Researcher: The surface this nanobody covers is a set of cysteine-rich loops and a methionine-rich helix on a LIM zinc-binding domain-containing protein from Tylenchina.

The target sequence is: MHIPGNNPPLCDICSEPVDFTEPKVKIQKQIIHKECFKCIICDEQLEIGCCAMDHGLCRYFGPMWFCQVHMGLGSGEKYALMKQRMQEMRQK

The starting nanobody is: QVQLQESGGGLVQAGGSLRLSCAASGTTENIKRMGWYRQAPGKERELVASITRYGVTKYADSVKGRFTISRDNAKNTVYLQMNSLKPEDTAVYYCAVSNFRYRGIFAEGAYWGQGTQVTVSS

Modeller: Binding is judged here from predicted structures, so every contact and outcome is computed, not measured. Numbering runs sequentially along each chain, with no antibody scheme. Every mutation is in the binder, and each mutant is compared with the running best.

Researcher: Would R101L/Y102I/Y111D, in CDR3, be a gain or a loss for binding?

Modeller: A predicted loss, with no reliable placement on the target. Originally, R101 forms a salt bridge with target D43, Y102 touches target I13 and I40, and Y111 lies against target R90. Both tyrosines also hydrogen-bond to target backbone. Any of these could matter.

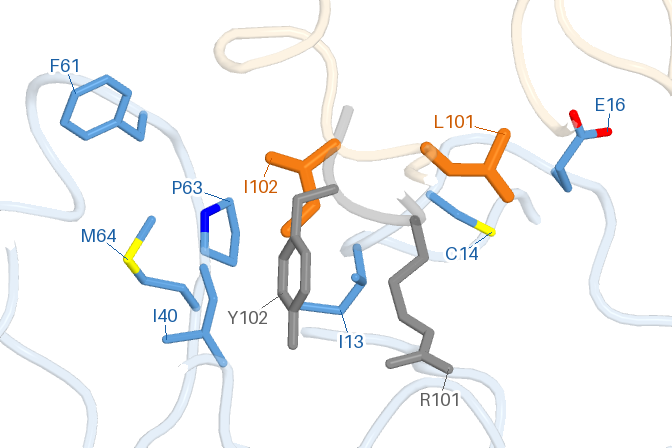
R101L/Y102I laid onto the earlier pose near target I13 and I40, with old side chains gray, new ones orange and target residues blue. Only one of the repeated predictions is pictured each time, with dashes for its possible hydrogen bonds; only those that persist from model to model count as bonds in the text.

Researcher: In which direction does A107R, in CDR3, move binding?

Modeller: Neither, in the prediction. Neither residue keeps steady contact with the target, so the added charge seems to have no partner.

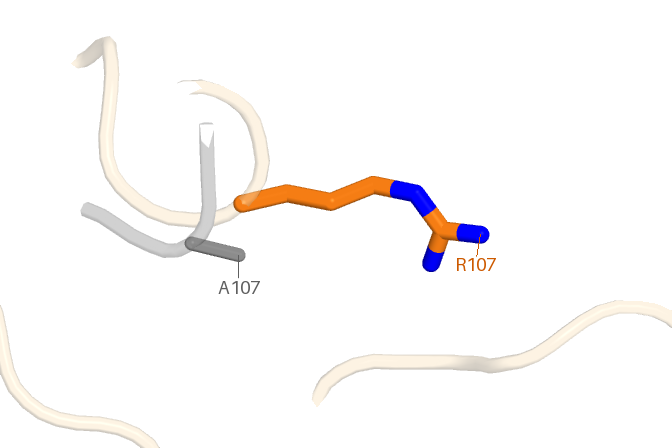
A107R, with no target residue close enough to draw.

Researcher: What's the verdict on R53I, in CDR2?

Modeller: Unfavorable: weaker predicted binding and an uncertain pose. R53 only grazes target E16, so contacts explain little, though isoleucine would remove any attraction to that acidic residue.

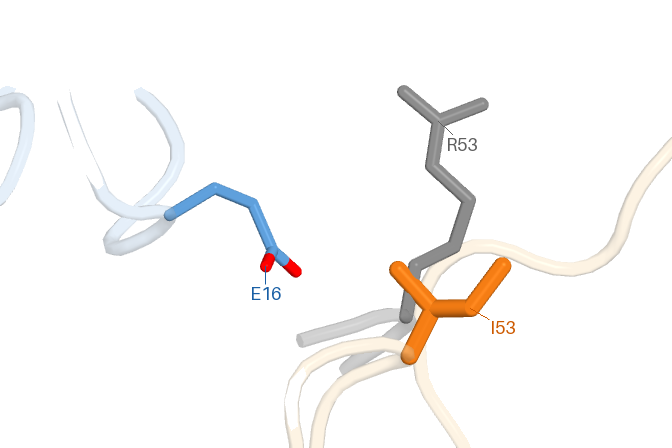
R53I beside target E16.

Researcher: With F100L in CDR3, would the complex be more or less stable?

Modeller: About equally stable, as modelled. Leucine rests on target M86 and M89 just as phenylalanine does, and binder I105 picks up target I40. Either hydrophobic side chain apparently suits these flexible methionines.

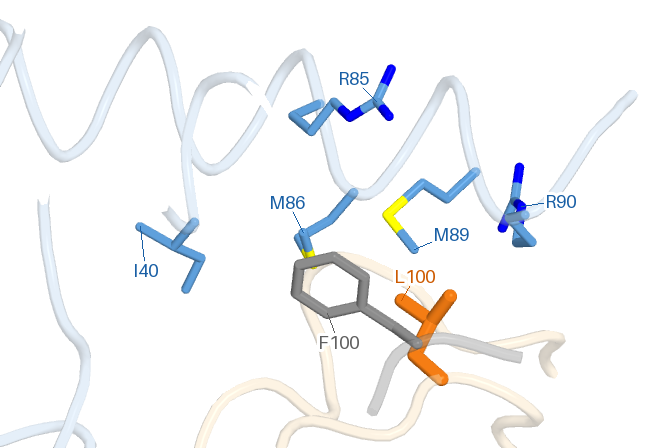
F100L near target M86 and M89.

Researcher: Is Y102G/A110L/Y111F, in CDR3, a gain or a loss?

Modeller: A predicted loss, without a dependable pose. Glycine strips away the ring touching target I13 and I40, phenylalanine lacks a hydroxyl to bond with target R90's backbone, and leucine adds bulk where A110 skims R90. Their effects cannot be separated.

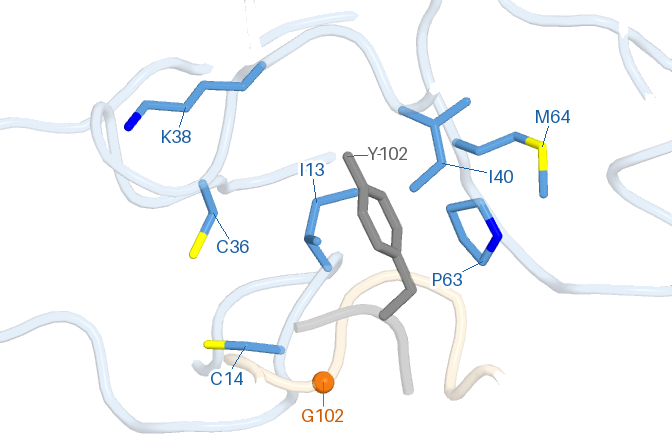
Y102G near target I13, K38 and I40.

Researcher: Which way does R101Y take binding?

Modeller: Downward, by prediction, and the pose becomes unclear. Arginine lies against target I13 and C36 and pairs with target D43, despite the like charge of target K38 nearby. Tyrosine may lack the charge or flexibility this spot needs.

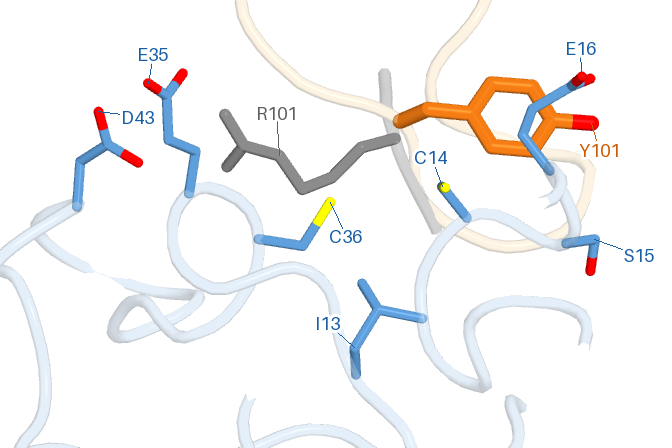
R101Y near target I13, C36 and D43.

Researcher: What's the verdict on K32Y/G109I/A110Y?

Modeller: Unfavorable: weaker predicted binding, with no settled placement. K32, in CDR1, brushes target E16, while G109 and A110 sit lightly against the helix near target R90. Larger side chains might crowd these margins, but no single mutation can be blamed.

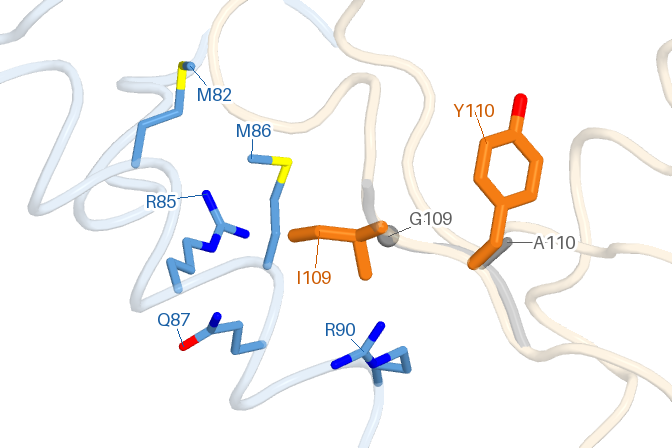
G109I/A110Y laid onto the earlier pose near target M86 and R90.

Researcher: Would Y102W make the complex more or less stable?

Modeller: More stable, as modelled, so it becomes the running best. Tryptophan keeps target I13 and I40 and also reaches target C39 and M64. The broader hydrophobic contact seems to outweigh losing the hydrogen bond to target K38's backbone and binder R101's salt bridge with target D43.

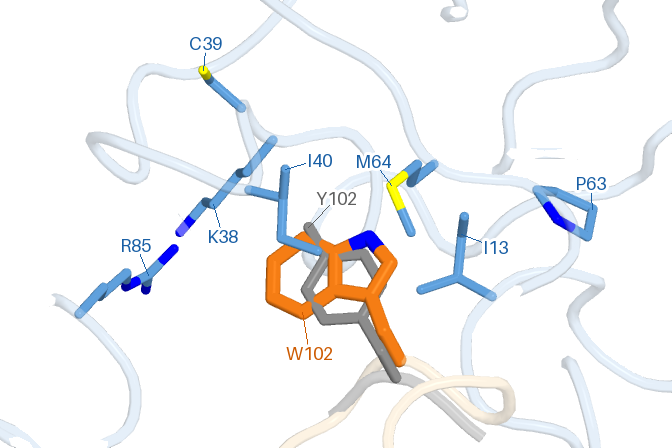
Y102W among target I13, C39, I40 and M64.

Researcher: Would I105S/E108K/Y111N, in CDR3, be a gain or a loss?

Modeller: A large predicted loss, and the pose is unreliable. I105 sits among target F61, M64 and M86, E108 touches M86, and Y111 rests on target R90. Smaller polar residues probably cover this surface poorly, and lysine brings positive charge toward an arginine-bearing helix. Their shares are unknown.

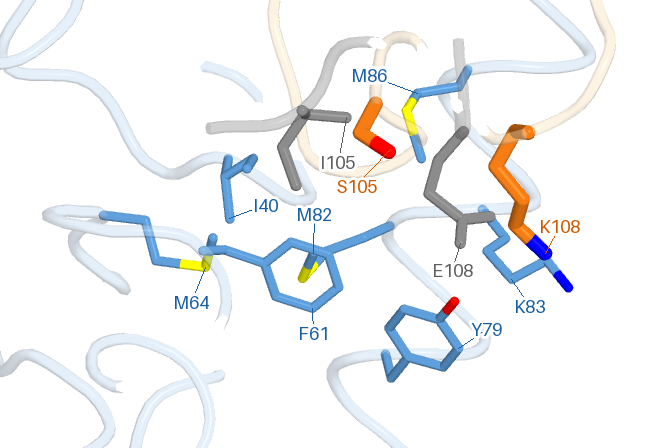
I105S/E108K laid onto the earlier pose near target F61, M64 and M86.

Researcher: In which direction does R103V, in CDR3, move binding?

Modeller: Sharply upward in the prediction, making a new running best. Valine keeps the backbone-to-backbone hydrogen bond with target I13, gives up the bond to target D12's backbone, and touches target C14 and S15. Binder R101 regains target D43, and I105 reaches target I40. The loop may settle better, though these shifts hardly explain so large a gain.

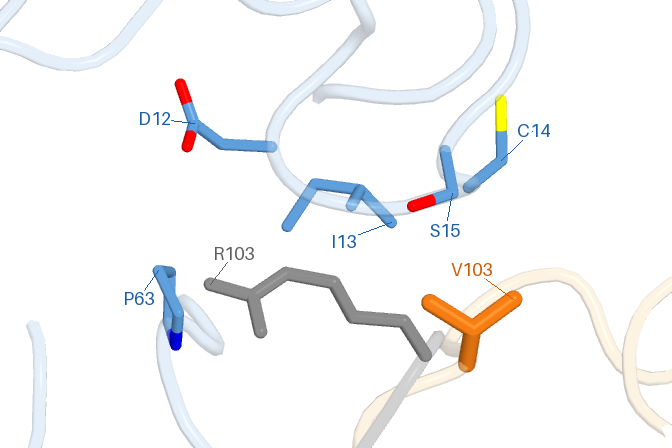
R103V beside target D12, I13, C14 and S15.

Researcher: What's the verdict on K32L/R53E/I105P?

Modeller: Very unfavorable: much weaker predicted binding, with no trustworthy pose. In the running best, K32 touches target C14, R53 forms a salt bridge with target E16, and I105 contacts target I40, F61, M64 and M82. Glutamate could repel E16 and proline could distort CDR3, but neither is tested alone.

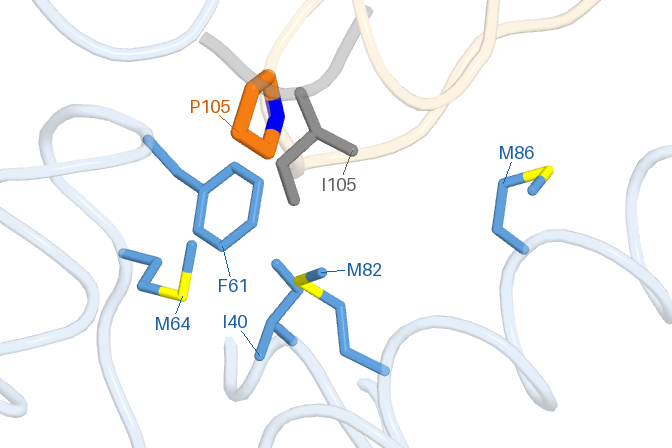
I105P near target I40, F61, M64 and M82.

Researcher: With Y54R in CDR2, is the complex more or less stable?

Modeller: More stable, as modelled, and it is carried forward. Arginine still lies against target E16 and P17, and its backbone now hydrogen-bonds to E16, as does binder T52. Positive charge may suit this acidic spot, although R54 forms no salt bridge, and those from binder R53 to E16 and R101 to target D43 disappear.

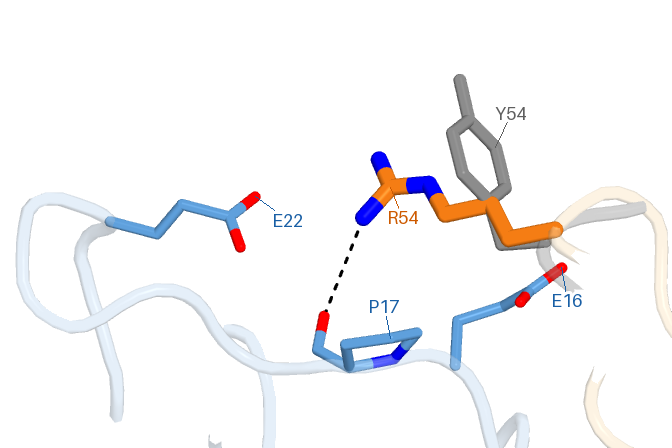
Y54R near target E16, P17 and E22, with the old binder laid onto the new pose.

Researcher: Is K32H a gain or a loss?

Modeller: A predicted loss. Lysine only grazes target E16, and histidine makes no lasting contact. Losing charge near E16 might matter, but the contacts say little.

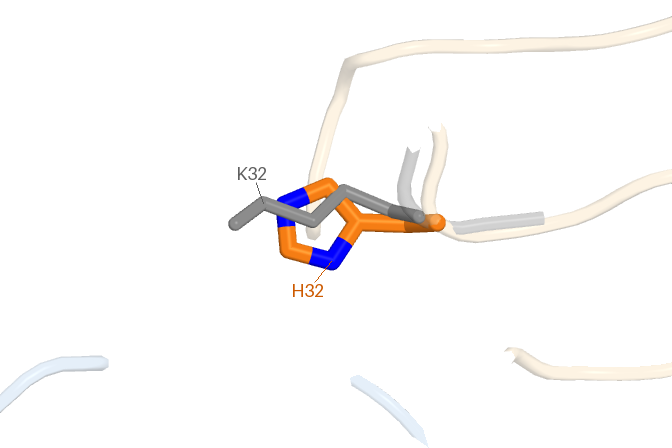
K32H, with no target residue close enough to draw.

Researcher: Which way does V103R/I105W/G109A take binding?

Modeller: Upward, by prediction, and all three enter the running best. W105 keeps isoleucine's contacts with target F61 and M86 and extends to target I40, M64, Y79 and M82. A109 rests on M86, and R103 again bonds to target D12's backbone. Filling the hydrophobic patch is a plausible reason, but the credit belongs to the set. Arginine's return need not help, since valine did better earlier.

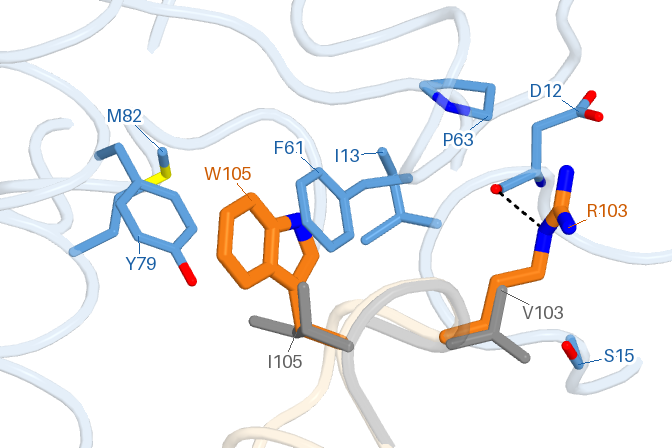
I105W/V103R near target D12, I13, F61, Y79 and M82.

Researcher: What's the verdict on A109S?

Modeller: Indifferent: no real predicted change, so alanine stays. Serine trades contact with target M86 for a hydrogen bond from its backbone to target R90. Binder W105 gains target K83 but loses target I40 and M64. The exchanges seem to cancel.

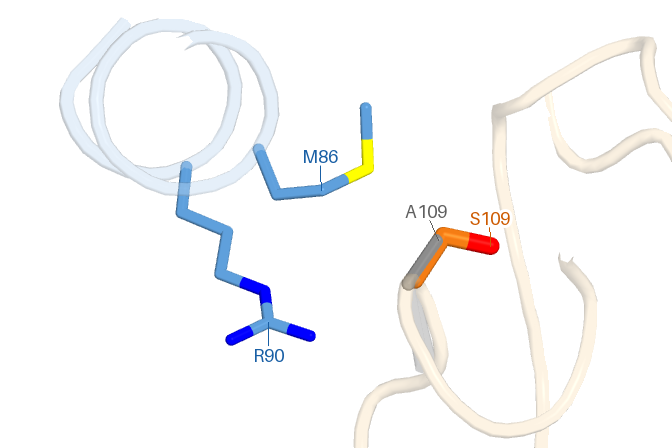
A109S beside target M86 and R90.

Researcher: Would F100D leave the complex more or less stable?

Modeller: Far less stable, as modelled. Phenylalanine spans target I40, R85, M86 and M89, whereas aspartate keeps only M89, and binder R101 loses its current salt bridge with target E35. Since leucine was tolerated earlier, this position probably needs hydrophobic bulk rather than a ring specifically.

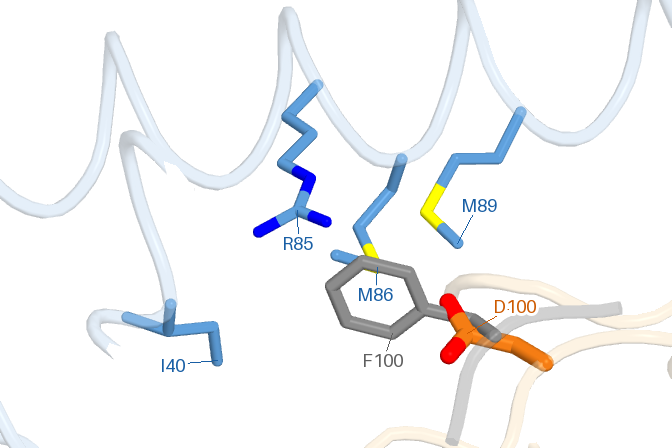
F100D near target I40, R85, M86 and M89.

Researcher: Would W102Y be a gain or a loss?

Modeller: A predicted loss. Tyrosine recovers the hydrogen bond to target K38's backbone but lets go of target C39 and M64. This mirrors Y102W and suggests that the larger ring is worth more than that bond.

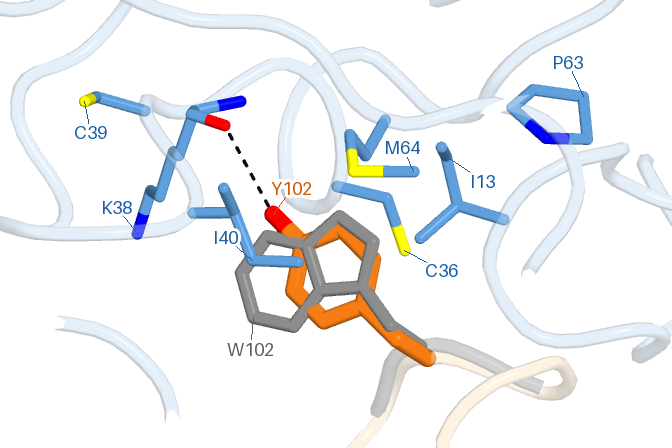
W102Y among target I13, K38, C39, I40 and M64.

Researcher: Which design comes out best overall?

Modeller: The one carrying Y54R/Y102W/I105W/G109A, with position 103 back at arginine. Its predicted binding is far better than the start's, and its interface is confidently modelled.

Its sequence is: QVQLQESGGGLVQAGGSLRLSCAASGTTENIKRMGWYRQAPGKERELVASITRRGVTKYADSVKGRFTISRDNAKNTVYLQMNSLKPEDTAVYYCAVSNFRWRGWFAEAAYWGQGTQVTVSS

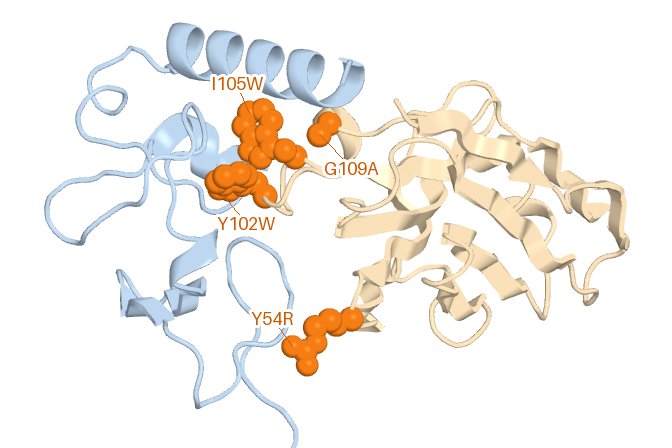
The final complex, with the target pale blue, the binder pale orange and side chains that differ from the start as orange spheres.

Researcher: What does this target want from a binder?

Modeller: The predictions favor a hydrophobic CDR3 core: phenylalanine or leucine at 100 against the helix methionines, and tryptophan at 102 across target I13, C39, I40 and M64. Tryptophan at 105 covers the patch around target F61 and M82, though it is only tested alongside other mutations.

Around that core, they favor arginine at 101, near target E35 and D43, and binder K32, R53 and R54 near target E16. Position 103 holds target I13 through its backbone with either valine or arginine, valine winning the direct comparison. Alanine or serine suits 109, and Y111 lies against target R90, though it is never changed alone.

They disfavor aspartate at 100, tyrosine at 101 and removing the positive charge at 32 or 53. Combinations that shrink 102, put serine or proline at 105, or enlarge 110 also fare poorly in the predictions.